# Designing a minibinder against FliS

A phenylalanine, with an arginine and a methionine about one helical turn to either side, marked this site on the flagellar protein FliS from Candidatus Trichorickettsia mobilis. The effects below came from a model that predicts structures, so real binding may differ.

Target sequence: MDPYAQYKSVAIKYVNKTQQVVLIFDEVIKKLYQAKKSAQENDIEEKYKSLRKAADIFDIVRAGIDVEDGNETMRYFDRFLFSASMEMEKLNIEEDIIEDTQKLIDAVRGVRDAIVVAAEAEGII

Starting binder: MSEEELERALEDFFELLQRKKRRFREILRRARSEGLDPFDLLFFDFDDFDFLSEEQRQKLPKAFEAGMSFFDPRYEKYEDLDDRFRRLRRRRR

Predicted complex (target, then binder):
């Protein structure tokens, strides 16, 4: 057994859910910035790859959400993730997306920050 | 929205949903090849935001709605259909 793999499994087990949200959202934001930069540089292939990766991350998160048994907050979260993923798909087929990609980045960051603020109010972080 | 516009939106949604369904398996395979453990990602849920008090949880929906305010309003119609489709898939498993 790989000791590094065992260490990563244990570390994941003890990471709190706020840190998980931050890691997930920051990775999506990173991909969105990569897509914006690629669009500015006319690197169409890298733009598509970055937007696809960002959407895929939120689609994976959504696969783990139990919408039927979740509370109201979880249902709104699922709606945001769905809508953001749809917006990423839309940007992936459009031209001149720099402004709209930045608006999407701001929306994702705003949600991320709201969750962090809530966790800070609880004293978790 | 006209009936024709609604019908087109429904067709676009089902086509997108089929594309996302095919991509889900590919996403898991790719994540594994890049060193991510897709099993941990799949079962690593937010559990109704149970790490927050009810007071703090109740503040989040407004932020989620604000985040969606810049998106295409047609996504709202897709959300209901997507929700029903996910429930049907869960039952078959």

That phenylalanine was FliS F82. The 93-residue binder met FliS with three helices and the loops between them. Each mutant was made from, and compared with, the best design so far, called the parent. Edits always refer to the binder.

## Mutant 1

With L17K/F46G, predicted affinity fell. The model could not place this mutant reliably. Binder L17 had made no consistent contact, whereas F46, in the long loop after helix 1, had rested against target V21, V61, M74 and F77. Glycine leaves such a hydrophobic patch uncovered, making F46G the likelier cause.

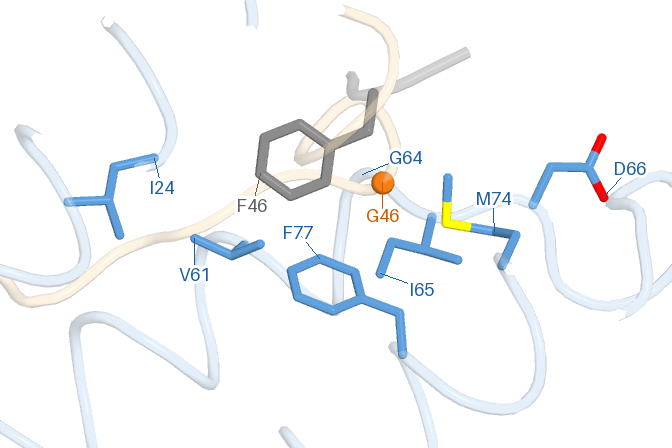
F46G is overlaid on the parent's pose near target V61, M74 and F77, with the old side chain gray, the new one orange and target residues blue. Throughout, dashed lines are the polar contacts of just the one model drawn; the text counts only contacts that most of the models share.

## Mutant 2

F49K/D72S/Y78Q scored below the parent and had no dependable pose. Binder loop residue F49 had covered target T73, M74, F77 and I115, a greasy surface ill suited to lysine. Binder Y78, in helix 3, had lain on target F82 and M86, while D72 had only grazed FliS. Either lost ring could have been responsible.

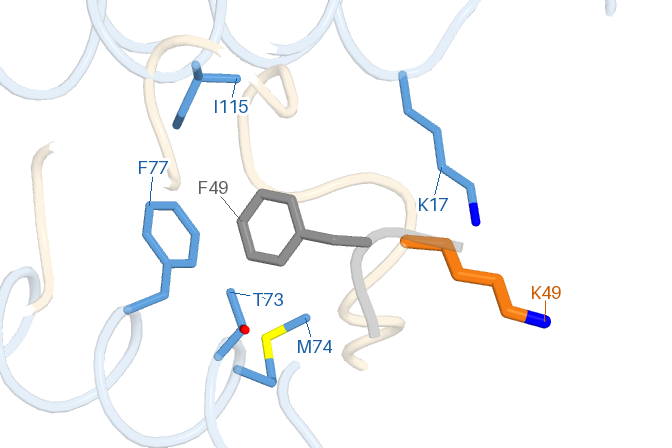
F49K is overlaid on the parent's pose beside target T73, M74, F77 and I115.

## Mutant 3

F49W/F64V/R86M made the modelled interaction much weaker, leaving the pose uncertain. Tryptophan may have crowded binder F49's site. Valine may have underfilled the space that F64, in helix 2, had occupied among target Y76, F77, V111 and I115. Methionine could not replace binder R86's salt bridge to target D78.

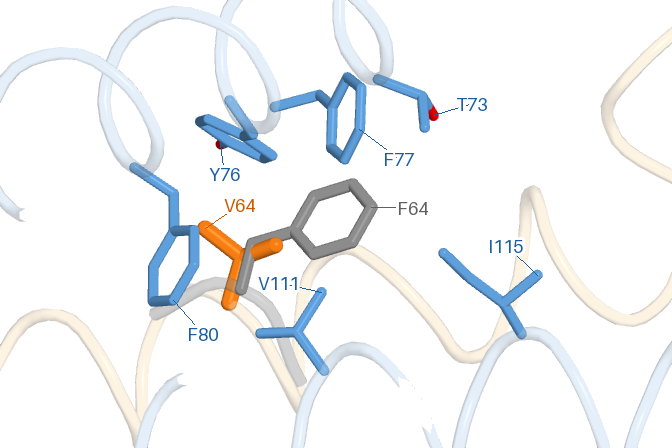
F64V is shown among target Y76, F77, V111 and I115.

## Mutant 4

With D48S/E79A, predicted affinity rose sharply, and this became the parent. Binder position 48 traded a backbone hydrogen bond to target N71 for packing on target M74. In helix 3, A79 still touched target R79 and F82 but gave up the salt bridge to that arginine. Small, uncharged side chains may have let the surfaces settle together, though the contacts did not clearly explain so large a gain.

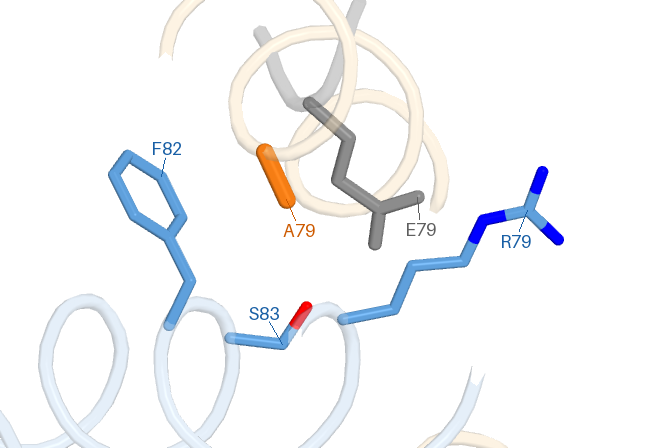
E79A is shown next to target R79, F82 and S83.

## Mutant 5

Predicted binding was reduced by F43M/L52V. Both edits lay in the binder's long loop. F43 had touched target I60 and V61, but methionine found no lasting partner. V52 kept target A118 and no longer reached E122. Thinner coverage of the target probably accounted for the drop.

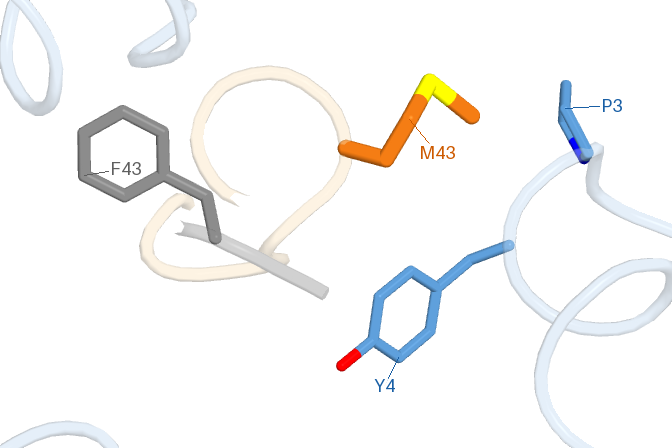
F43M is shown near target P3 and Y4, with the parent overlaid on the new pose.

## Mutant 6

R23M/F24V left predicted binding essentially unchanged, and the parent was kept. In binder helix 1, R23 had formed salt bridges with target D56 and E89, and F24 had leaned on target I60 and A63. Neither replacement held a contact. R23 had also sat near the like-charged target R52, so relieving that repulsion may have offset the losses.

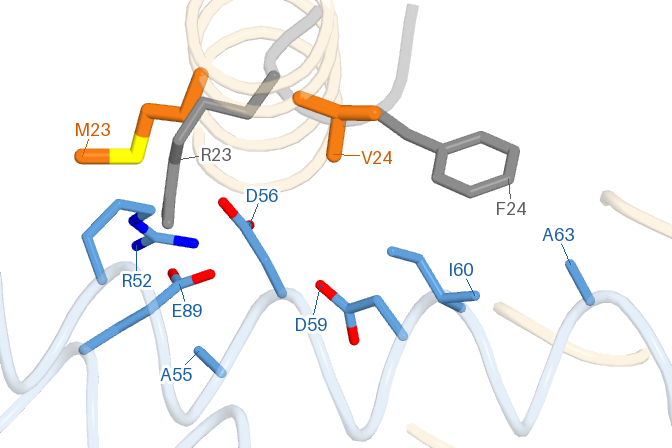
R23M/F24V is shown with target R52, D56, I60, A63 and E89.

## Mutant 7

A9F/F13V/L17K came out ahead in the prediction and became the parent. All three helix 1 positions had previously made little or no contact. Now F9 lay against target E89 and I93, and V13 against target M86 and E89. Binder K17 formed salt bridges with target D59 and E89, hydrogen-bonded to target S85 and packed along S85 and M86.

Lysine suits such a spot, since its carbon chain can cover nonpolar surface while its tip reaches acids. Still, no edit could be credited alone. L17K had also appeared in mutant 1, where F46G may have masked any benefit.

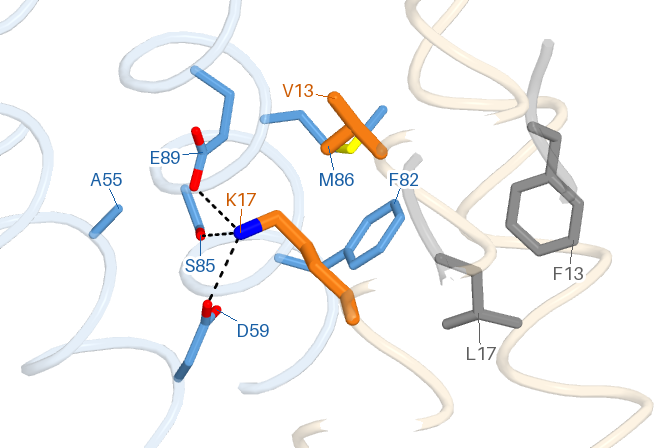
L17K and F13V are shown facing target D59, S85, M86 and E89.

## Mutant 8

The modelled interaction got weaker with K17Y/F43R. Tyrosine touched target F82 but lacked the lysine's salt bridges and hydrogen bond, and binder F9 lost its hold on target E89 and I93. Position 43 only brushed FliS before and after, which pointed to the missing lysine as the likelier cause.

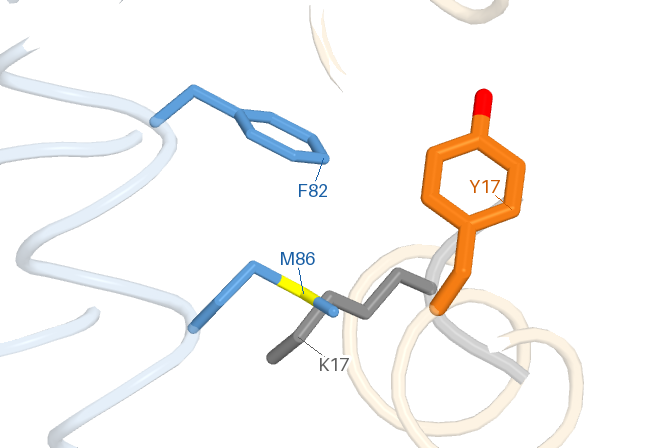
K17Y is shown beside target F82 and M86, with the parent overlaid on the new pose.

## Mutant 9

L28F/D45G scored about level with the parent and was not kept. At binder position 28, phenylalanine lost leucine's contacts with target I60 and A63. In the loop, G45 gave up the hydrogen bonds to target Q20, but binder L42 gained one through the backbone, perhaps compensating.

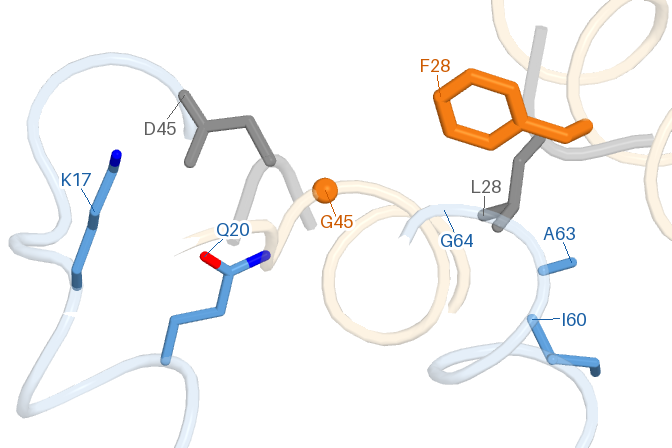
L28F/D45G is shown with target Q20, I60 and A63.

## Mutant 10

R32N/L42F/A79E made no real difference to predicted affinity, so the parent stayed. Binder position 32 was peripheral, and F42 touched target L23 just as leucine had. Binder E79 restored the salt bridge to target R79 and added a hydrogen bond to target S83. Glutamate's harmless return hinted that D48S had mattered more in mutant 4, although the background now differed.

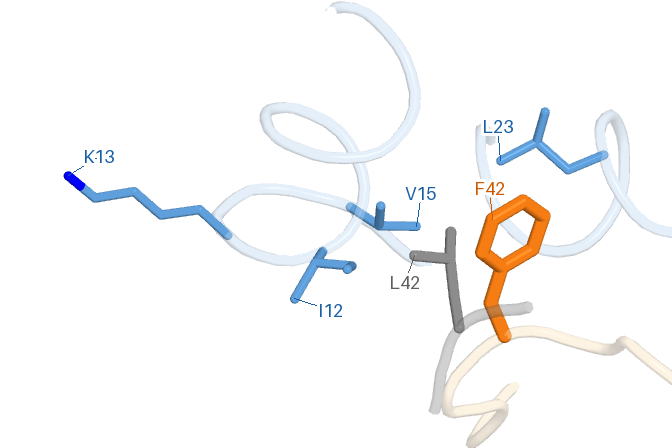
L42F is shown near target I12, K13, V15 and L23.

## Mutant 11

F64V/Y78Q came out far behind in the prediction. Binder V64 touched target Y76, F80 and V111 but lost T73 and F77, while binder Q78 kept target F82 and lost M86. The binder shifted, and helix 1 let go of target I93. Both rings had probably helped to seat it.

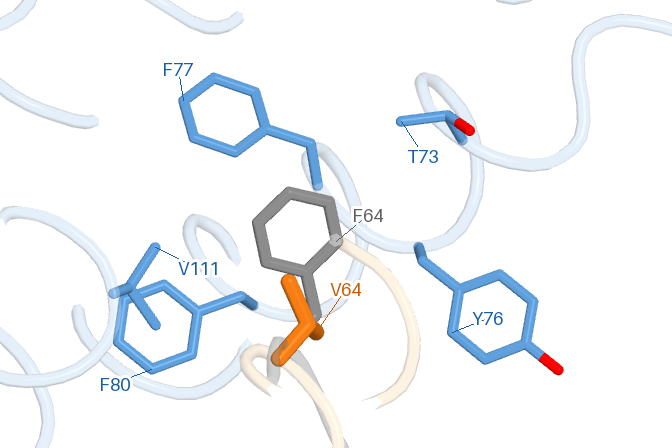
F64V is shown with target T73, Y76, F77, F80 and V111.

## Mutant 12

With F51Q/D72E/R90A, predicted affinity fell steeply. Binder F51 had touched target K17, T18 and I124. Glutamine lost I124 but hydrogen-bonded to T18. Binder E72 lost the salt bridge to target K90, and A90, in binder helix 3, lost both a salt bridge to target D66 and a hydrogen bond to the target V67 backbone. These broken polar links may have outweighed the new bonds.

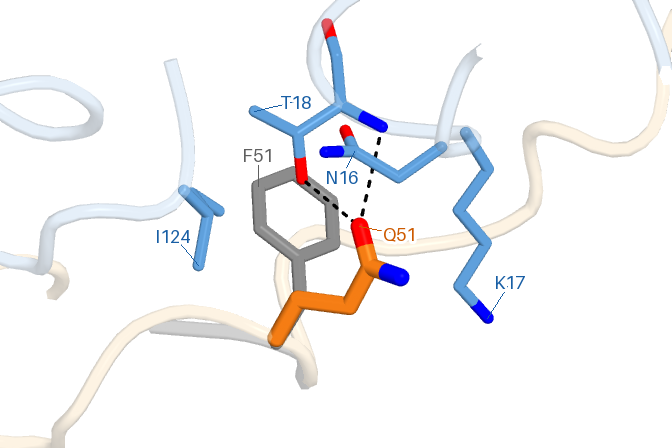
F51Q is shown beside target N16, K17, T18 and I124.

## Mutant 13

L41R/P61I/F64K scored far below the parent, and no trustworthy pose emerged. Binder L41 had touched target E27, and P61 had sat against target T73 and Y76. Lysine at binder position 64 would have brought a charge into the hydrophobic pocket by target F77 and V111, a plausible cause, though not an isolated one.

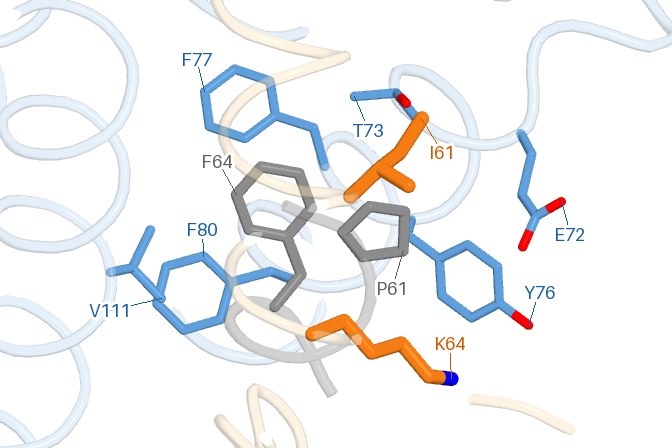
F64K and P61I are overlaid on the parent's pose near target T73, Y76, F77 and V111.

## Mutant 14

Predicted binding was greatly reduced by F39I/F64Q. Binder I39 lost the loop's contacts with target I24, I57 and I60. Binder Q64 retained only target Y76, and the pose moved. Valine, lysine and glutamine at position 64 had now each accompanied a large loss, suggesting that the pocket needed a bulky nonpolar side chain.

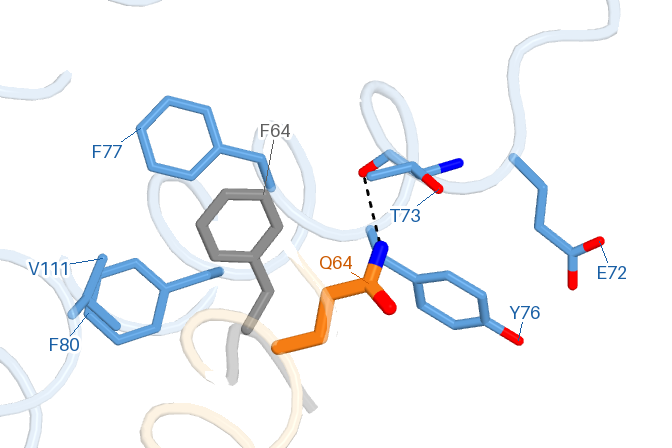
F64Q is shown among target T73, Y76, F77 and V111.

## Mutant 15

F71I/Y78H/A79S weakened the modelled interaction. Binder I71, just after helix 2, kept most of the phenylalanine's partners, including target F80, L104 and A107, but lost S83. Binder H78 and S79 both came away from target F82, and the binder changed position. The more polar pair may have been a poor match for that ring.

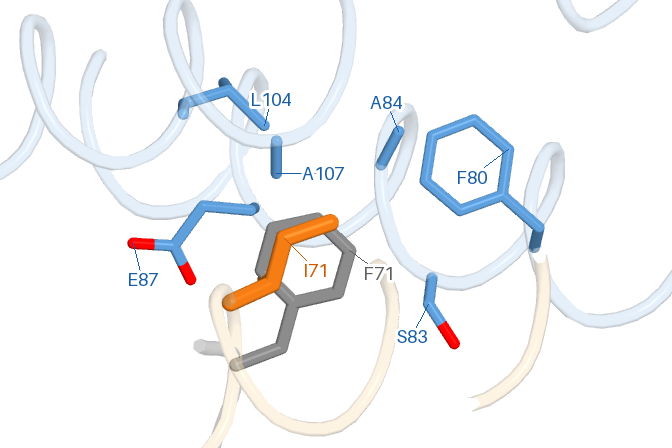
F71I is shown against target F80, A84, L104 and A107.

## Mutant 16

Predicted binding was improved by F24Y/F51G, which was kept. Binder Y24 preserved the ring's packing on target D56, D59 and I60 and added a hydrogen bond to D56, a natural use for a hydroxyl beside an acid. Binder G51 barely reached FliS, so a ring there appeared dispensable, and its removal alone was unlikely to explain mutant 12. Either the hydroxyl or a more flexible loop could have produced the gain.

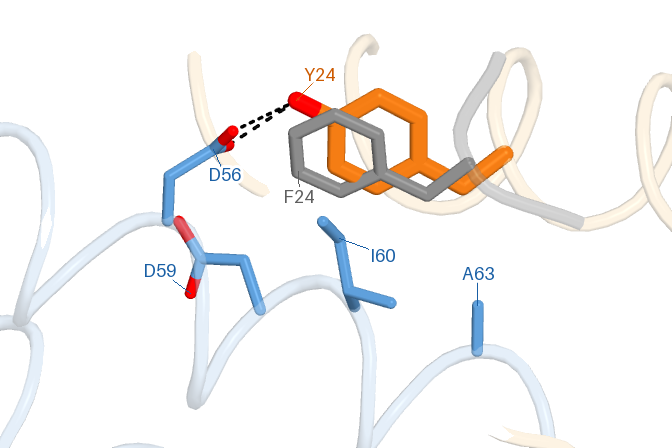
F24Y is shown next to target D56, D59, I60 and A63.

## What the predictions favored

Mutant 16 was the best design overall. It carried A9F/F13V/L17K/F24Y/D48S/F51G/E79A, had a confidently modelled interface and scored far above the start.

Final binder: MSEEELERFLEDVFELKQRKKRRYREILRRARSEGLDPFDLLFFDFDSFDGLSEEQRQKLPKAFEAGMSFFDPRYEKYADLDDRFRRLRRRRR

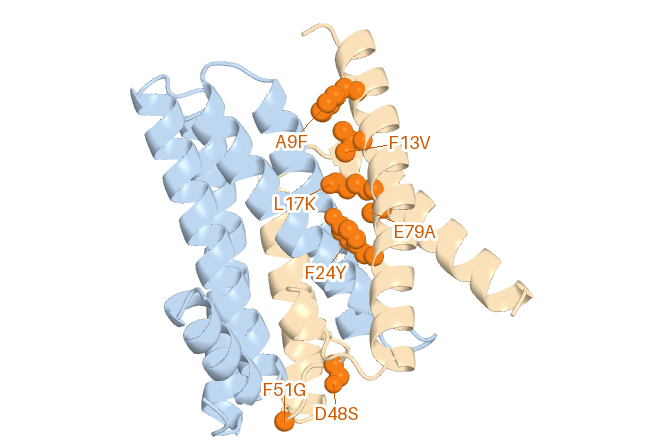
The final complex shows FliS in pale blue and the binder in pale orange, with side chains changed from the start as orange spheres.

The predictions favored aromatic cover for the target's hydrophobic surfaces. Binder F46 and F49 lay over target M74 and F77, F64 filled the pocket of target Y76, F77, V111 and I115, and Y78 covered target F82 and M86. Binder F9 and V13 extended the interface toward target E89 and I93.

Around the acidic patches, the favored designs offered charge or a hydrogen-bond donor: binder K17 between target D59 and E89, Y24 beside target D56, and R90 at target D66. They also had a small serine at binder position 48, while position 79 tolerated alanine or glutamate.

The changes to avoid were smaller or more polar replacements at binder positions 46, 49, 64 and 78, and probably the loss of charge at 17 or 90. Because every mutant combined edits, each of these preferences remained an inference.